The target was an addiction module antidote protein of the HigA family from the Terrabacteria group, possibly represented here by a single domain. Its binding site lay across helices and adjoining loops, where aromatic and other nonpolar side chains were accompanied by charged ones. The binder was a nanobody. All structures were computer models, and effects on binding were predicted from them rather than measured.

Target sequence: MNIMANIRRFHPGMYIKETLEAMEMTAREFSARTGIYERTLSAIINGNEDITFDIAYKLSLYFYNSVNYWTNLQNQYNLYTYEIESEKEL

Starting nanobody: QVKLEESGGGLVQAGGSLRLSCAASGSTDSINVMGWFRQAPGKEREFVADIMIRTGSTYYADSVKGRFTIYRDNYKNTVYLQMNSLKPEDTAVYYCNAFVFDTRKKYWGQGTQVTVSS

The predicted pose of the binder on its target:
């Protein structure tokens, strides 16, 4: 199985989870630094909530990258999900 | 590919001050966060302070708030930790670290000893 061909099927919260693990930083600690509520951050990491524009902005300030980096991750996941649901209707 | 060199540690009496420096070299343009951790003998490493390099936003452990100040020198890729009102409990090896988001890599210095005598 080609895992690289399946990267977009992962909720973008997975990227945040892996980044926090690499930083050795807890969700609570990251919440304090970014201003993202801990409950919201946990929901995103667990795949239960989307990265909204507000969240993407806060992440971009902390990591000093573009808002589009984060919104594109969410958009790719949303497109993947839409494609899977569309295939089931056919 | 990032190297970190700490300096400024030493022996100081309680109530005194020290300033630690951490100079980054190598691929420094992509460093997002730099900071300080410390480890006393027989204890786990603990967070002290960090700074977001591009924005200057800072965060402190509760145990050092009001006594320690982290700041940066944009021209020298150097981060400083000003430590005032030092206590014997601050005695530890202090480690500089840096995080690079693009590679998800964390880099550590070799550490500098701070000893606070009563």
């Amino acid at each position: 199985m080609n895992i690289m061909a399946n990267i977009r099927r992962f909720h973008p919260g997975m990227y945040i989870k892996e980044t926090l693990e690499a930083m050795e930083m807890t969700a609570r600690e990251f919440s304090a630094r970014t201003g993202i509520y801990e409950r919201t951050l946990s929901a995103i990491i667990n795949g239960n909530e989307d990265i909204t524009f507000d969240i993407a902005y806060k992440l971009s300030l902390y990591f000093y990258n573009s808002v589009n980096y984060w919104t594109n991750l969410q958009n790719q996941y949303n497109l993947y999900t839409y494609e899977i649901e569309s295939e089931k209707e056919l | 590919q990032v190297k970190l060199e700490e300096s400024g540690g030493g022996l100081v009496q309680a109530g005194g001050s020290l300033r630690l420096s951490c100079a980054a070299s190598g691929s420094t343009d992509s460093i997002n966060v730099m900071g300080w951790f410390r480890q006393a003998p027989g204890k786990e490493r603990e967070f002290v302070a960090d700074i977001m390099i591009r924005t200057g936003s800072t965060y402190y452990a509760d145990s050092v708030k009001g006594r320690f100040t982290i700041y940066r020198d944009n021209y020298k890729n150097t981060v400083y930790l000003q430590m005032n009102s030092l206590k014997p409990e601050d005695t530890a090896v202090y480690y500089c670290n840096a995080f690079v988001f693009d590679t998800r890599k964390k880099y550590w210095g070799q550490g500098t000893q701070v000893t606070v005598s009563s």

Residues were numbered sequentially along each chain, not by an antibody convention.

## Design 1: Asp50→Pro

Predicted binding was much weaker with Asp50→Pro in CDR2 than in the starting design. Asp50 had formed a salt bridge with target Arg33, and the mutant could not be placed reliably on the target. Proline removed the charge and restricted the backbone, either of which may have mattered.

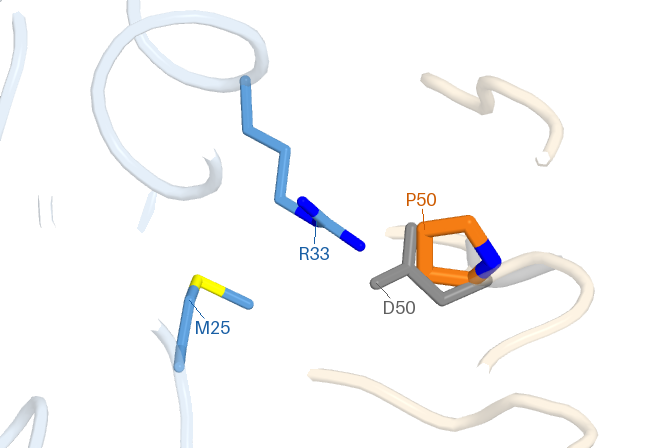
Asp50→Pro overlaid on the earlier pose near target Met25 and Arg33, with the old side chain gray, the new one orange and target residues blue. Throughout, dashed lines are the polar contacts of just the one model drawn; the description keeps to bonds found in a majority of the models.

## Design 2: Asp50→Val/Tyr59→Lys/Phe101→Leu

Asp50→Val/Tyr59→Lys/Phe101→Leu was predicted to destabilize the starting complex greatly, and no dependable binding mode emerged. Valine could not keep the salt bridge, lysine put a positive charge where Tyr59 had rested against target Ala32 and Arg33, and leucine replaced a CDR3 ring lodged among target Thr19, Phe63, Tyr69 and Trp70. Their effects could not be separated.

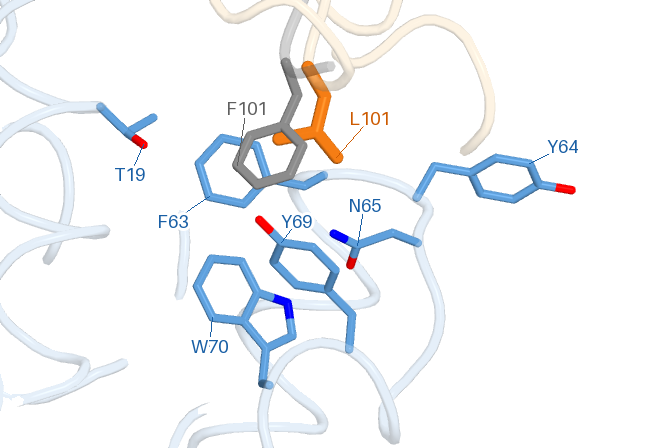
Phe101→Leu overlaid on the earlier pose, with target Thr19, Phe63, Tyr69 and Trp70.

## Design 3: Tyr59→Glu

Tyr59→Glu in CDR2 was far inferior to the starting design by the score, leaving the binder's position uncertain. Although glutamate might have paired with target Arg33, the result suggested that the broad tyrosine ring against Ala32 and Arg33 was worth more than an added charge.

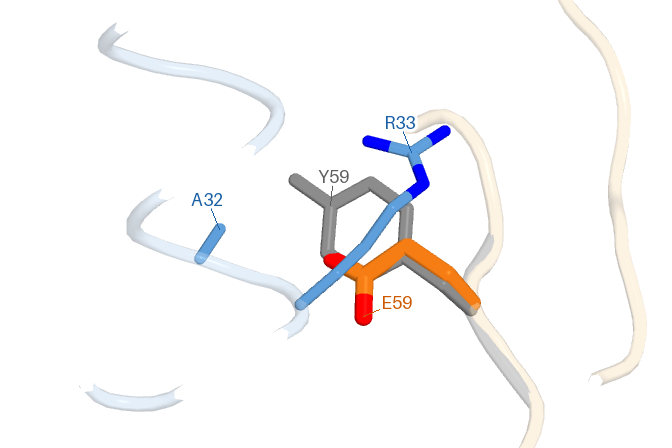
Tyr59→Glu overlaid on the earlier pose beside target Ala32 and Arg33.

## Design 4: Arg54→Tyr

Arg54→Tyr in CDR2 left predicted affinity essentially unchanged. Both side chains lay against target Tyr64, perhaps because a flat guanidinium group and an aromatic ring offered similar surfaces. The starting design was retained.

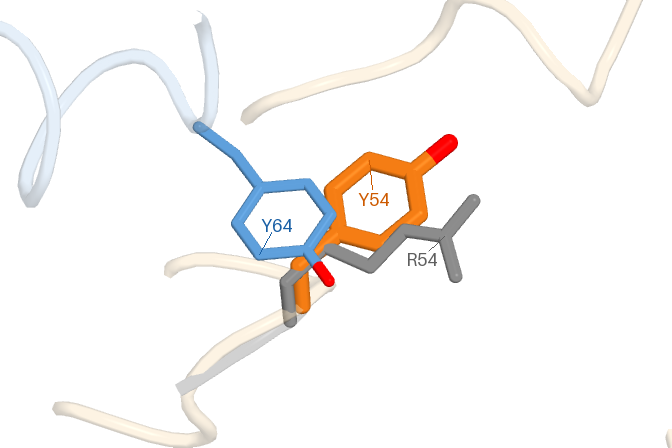
Arg54→Tyr beside target Tyr64.

## Design 5: Met52→Leu

Met52→Leu in CDR2 was predicted to improve binding. Both residues contacted target Tyr62, so the contacts alone did not explain the gain, although the less flexible leucine may have cost less to hold in place. This became the best design so far.

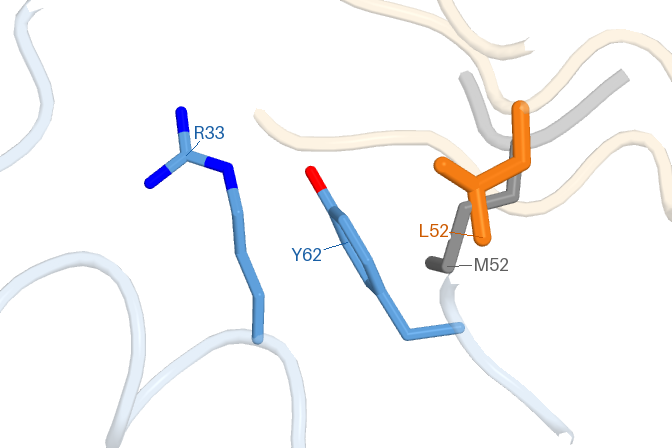
Met52→Leu with target Arg33 and Tyr62.

## Design 6: Asp50→Trp

Adding Asp50→Trp to the Leu52 design sharply decreased predicted affinity, and the complex could not be modelled with confidence. A bulky neutral ring had replaced the partner of target Arg33. Loss of that charge was common to proline, valine and tryptophan, making it a plausible shared cause.

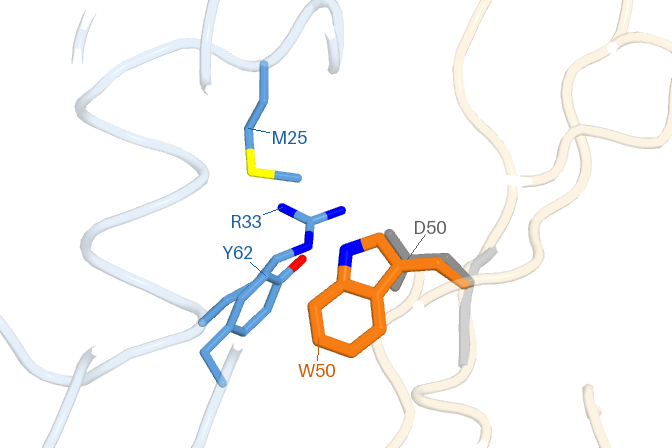
Asp50→Trp overlaid on the earlier pose near target Met25, Arg33 and Tyr62.

## Design 7: Arg54→Leu/Phe99→Thr/Lys106→Asp

With Arg54→Leu/Phe99→Thr/Lys106→Asp, predicted binding was much weaker than for the Leu52 design, and no reliable arrangement was found. Arg54 had contacted target Tyr64. In CDR3, Phe99 had covered target Thr19, Ala22 and Met23, while Lys106 had leaned on Met23 and hydrogen-bonded to its backbone. Lost nonpolar surface and a negative charge near target Glu24 were possible causes, but neither was tested alone.

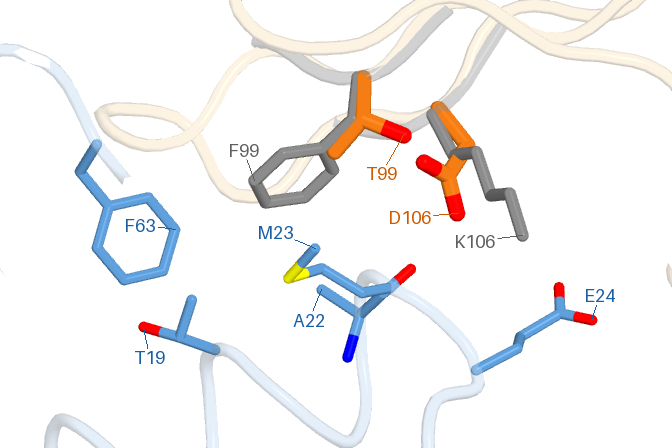
Phe99→Thr/Lys106→Asp overlaid on the earlier pose, with target Thr19, Ala22, Met23 and Glu24.

## Design 8: Leu52→Phe

Leu52→Phe was predicted to impair binding severely relative to the best design so far. Leucine had fitted against target Tyr62, whereas the mutant had no well-defined placement. The rigid ring was probably too large for a space that accepted leucine or methionine.

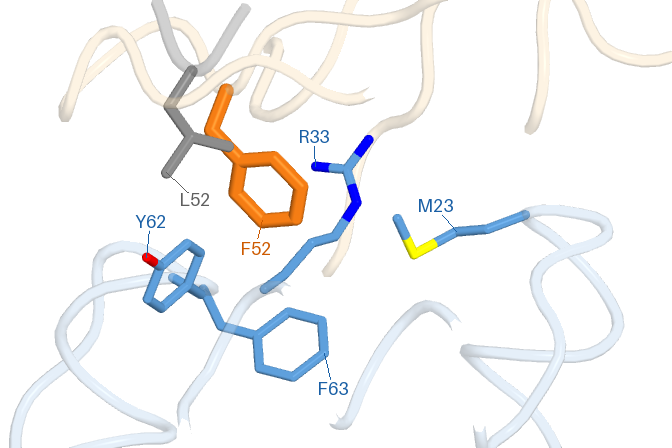
Leu52→Phe among target Met23, Arg33, Tyr62 and Phe63.

## Design 9: Leu52→Ile

By the score, Leu52→Ile was about equal to the best design so far. Isoleucine kept the contact with target Tyr62. Binder Asn32 shifted its hydrogen bond from the backbone of target Phe63 to that of Tyr62, binder Ile53 met target Tyr64, and binder Val33 lost touch with Tyr62. These adjustments apparently balanced, and Leu52 was kept.

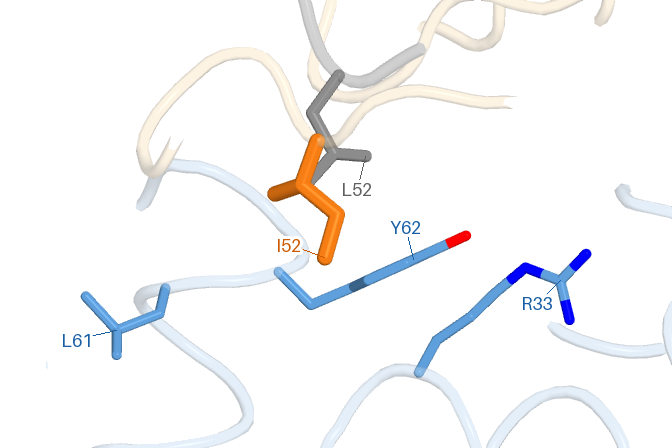
Leu52→Ile with target Arg33, Leu61 and Tyr62.

## Design 10: Phe101→Lys

Phe101→Lys greatly decreased predicted affinity relative to the Leu52 design. Lysine still reached target Phe63 but lost Thr19, Tyr69 and Trp70, suggesting that this largely aromatic pocket accommodated a charge poorly. Elsewhere, binder Arg104 gained a salt bridge to target Glu18, while framework Arg45 lost its bridge to target Glu24.

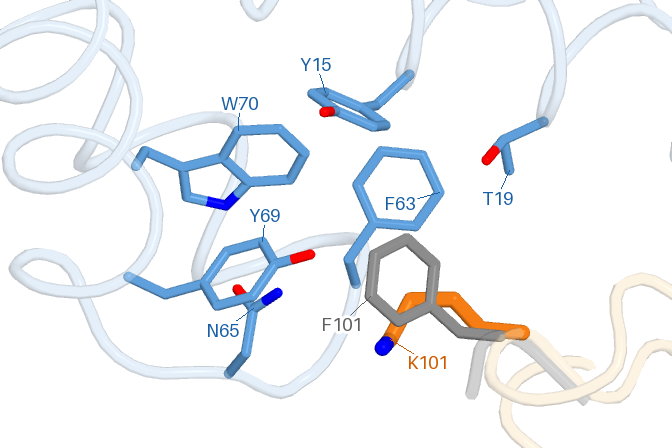
Phe101→Lys among target Thr19, Phe63, Tyr69 and Trp70.

## Design 11: Arg54→Phe/Thr55→Ser/Arg104→Ile

Arg54→Phe/Thr55→Ser/Arg104→Ile was predicted to stabilize the complex. Phe54 preserved the contact with target Tyr64, and position 55 went from grazing target Leu61 to having no consistent partner. In CDR3, Arg104 had contacted target Tyr15 and hydrogen-bonded to Thr19, whereas isoleucine only brushed Glu18, Thr19 and Ala22. These contacts did not account for the gain, and no single mutation could be credited. All three joined Leu52 in the best design so far.

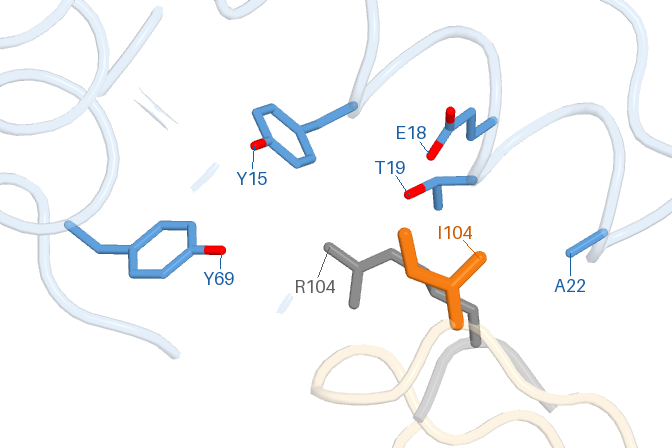
Arg104→Ile near target Tyr15, Glu18, Thr19 and Ala22.

## Design 12: Tyr59→Glu

On this new background, Tyr59→Glu again made predicted binding much weaker. Tyrosine had lain against target Arg33, and without it the binder found no convincing orientation. The repetition strengthened the inference that this position depended on packing by the ring.

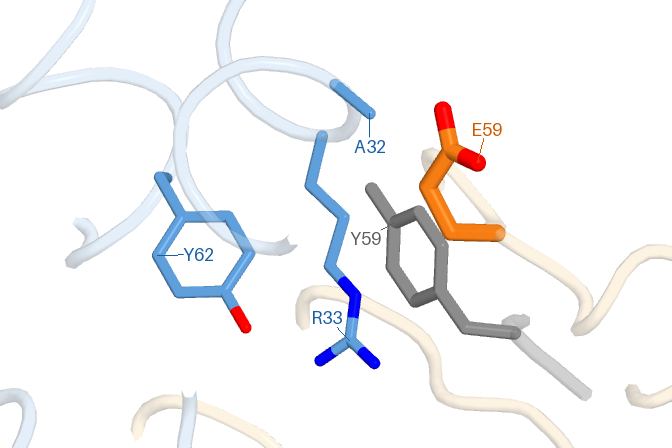
Tyr59→Glu with target Ala32, Arg33 and Tyr62.

## Design 13: Phe54→His

Phe54→His made little difference to the predicted affinity of the best design so far. Histidine also rested on target Tyr64, consistent with a position that accepted flat side chains of varied polarity. Phe54 was retained.

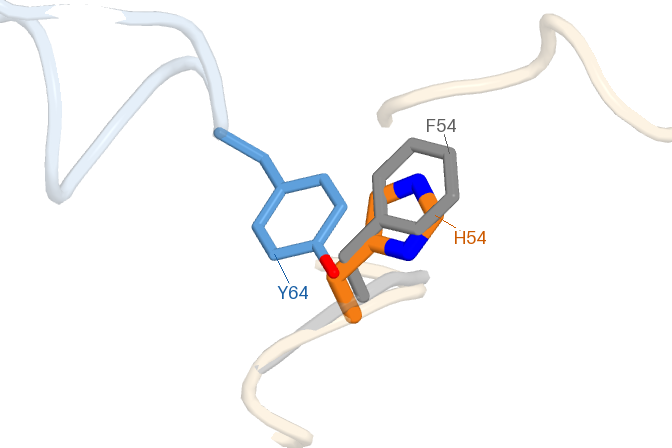
Phe54→His beside target Tyr64.

## Design 14: Phe101→Ile

Predicted affinity increased with Phe101→Ile. Isoleucine preserved the contacts with target Thr19, Phe63, Tyr69 and Trp70, and its backbone gained hydrogen bonds to target Tyr15 and Tyr69. Nearby, binder Phe99 reached target Phe63, Ile104 settled against target Thr19, and Lys106 hydrogen-bonded to the backbone of target Ala22. The smaller, branched side chain may have let CDR3 sit more closely. This became the best design so far.

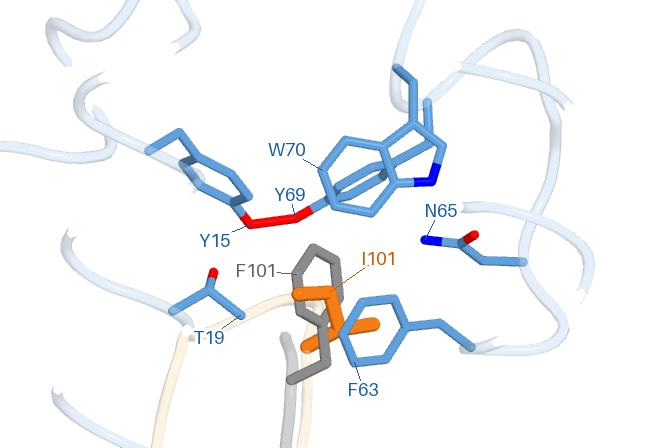
Phe101→Ile among target Tyr15, Thr19, Phe63, Tyr69 and Trp70.

## Design 15: Leu52→Met/Ile101→Met/Asp102→His

Leu52→Met/Ile101→Met/Asp102→His was inferior to the Ile101 design by the score. Met52 touched target Phe63 as well as Tyr62, but Met101 lost the contact with target Thr19 and the backbone hydrogen bond to Tyr69. Position 102 remained peripheral, while binder Asn32 and Phe99 lost interactions with target Phe63. Either methionine could have contributed, since leucine had already outperformed methionine at position 52, but the effects were not isolated.

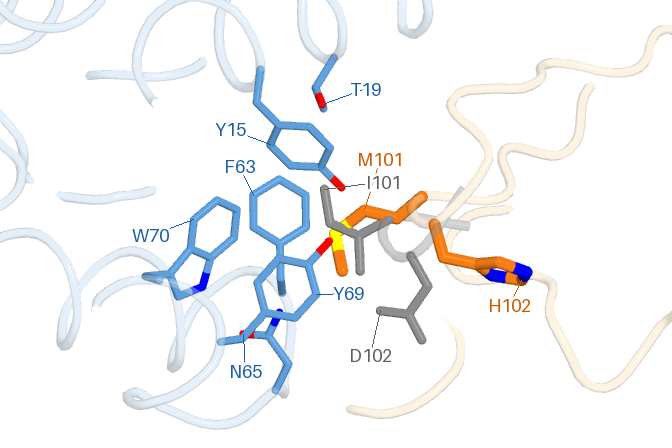
Ile101→Met/Asp102→His with target Tyr15, Thr19, Phe63, Tyr69 and Trp70.

## Design 16: Phe54→Leu

Phe54→Leu was predicted to impair binding relative to the Ile101 design. Leucine still contacted target Tyr64, although binder Lys106 lost its hydrogen bond to target Ala22. Unlike arginine, tyrosine, phenylalanine and histidine, leucine lacked a flat face, which may have made it a poorer partner for the Tyr64 ring.

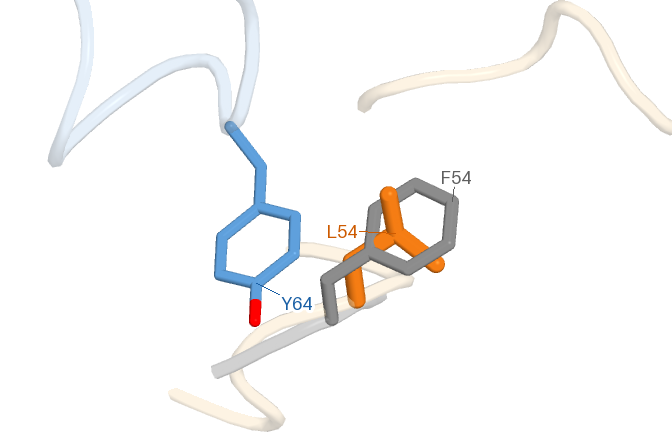
Phe54→Leu beside target Tyr64.

## Design 17: Asn32→Gly/Phe99→Leu/Ile101→Lys

Asn32→Gly/Phe99→Leu/Ile101→Lys was predicted to destabilize the complex greatly compared with the best design so far, and gave no trustworthy binding geometry. Glycine removed the CDR1 side chain that had hydrogen-bonded to the backbone of target Phe63, and leucine replaced the ring against target Thr19, Met23 and Phe63. Lysine at position 101 was a likely contributor, given its earlier effect alone.

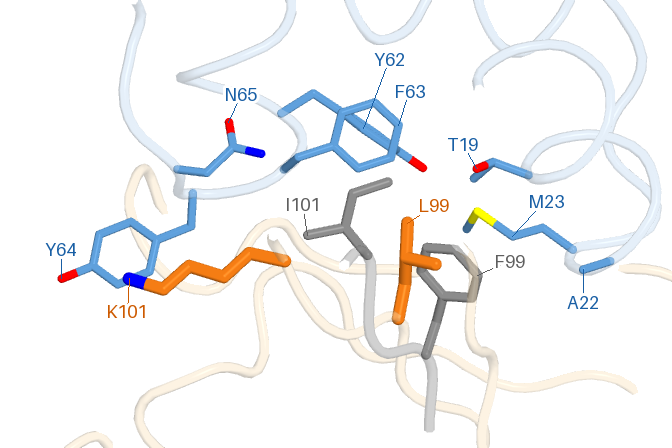
Phe99→Leu/Ile101→Lys overlaid on the earlier pose near target Thr19, Ala22, Met23 and Phe63.

## What the target favored

Design 14 was the best overall, with much stronger predicted binding than the starting nanobody and a confidently modelled interface. It carried Met52→Leu/Arg54→Phe/Thr55→Ser/Phe101→Ile/Arg104→Ile.

Final nanobody: QVKLEESGGGLVQAGGSLRLSCAASGSTDSINVMGWFRQAPGKEREFVADILIFSGSTYYADSVKGRFTIYRDNYKNTVYLQMNSLKPEDTAVYYCNAFVIDTIKKYWGQGTQVTVSS

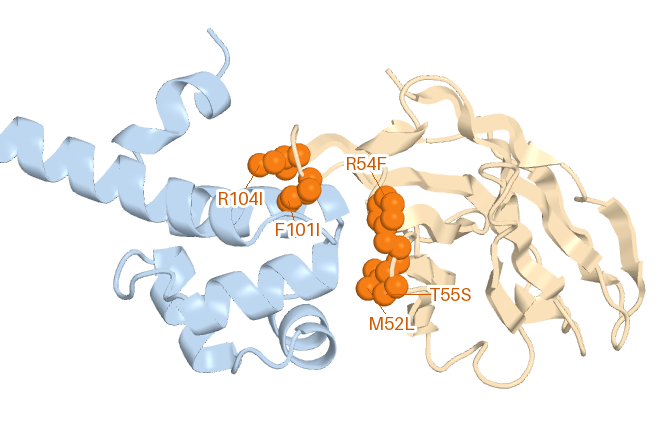
The final complex, with the target pale blue, the binder pale orange and side chains that differ from the start shown as orange spheres.

In CDR2, the predictions favored engaging target Arg33 with both the negative charge of Asp50 and the ring of Tyr59. They preferred a medium-sized branched side chain, leucine or isoleucine, at position 52 against target Tyr62, and a flat one such as phenylalanine or histidine at position 54 against target Tyr64.

In CDR3, they favored nonpolar isoleucine at position 101, packed among target Thr19, Phe63, Tyr69 and Trp70 with its backbone hydrogen-bonded to Tyr15 and Tyr69. Binder Phe99 and Ile104 added nonpolar contact around target Thr19, Lys106 and Arg45 paired with target Glu24, and Asn32 bonded to the backbone of target Phe63, although none of these was tested individually.

The predictions argued against removing the charge at binder position 50, placing a bulky ring at 52, or using leucine at 54. They also strongly disfavored trading packing for charge, as with glutamate at 59 or lysine at 101.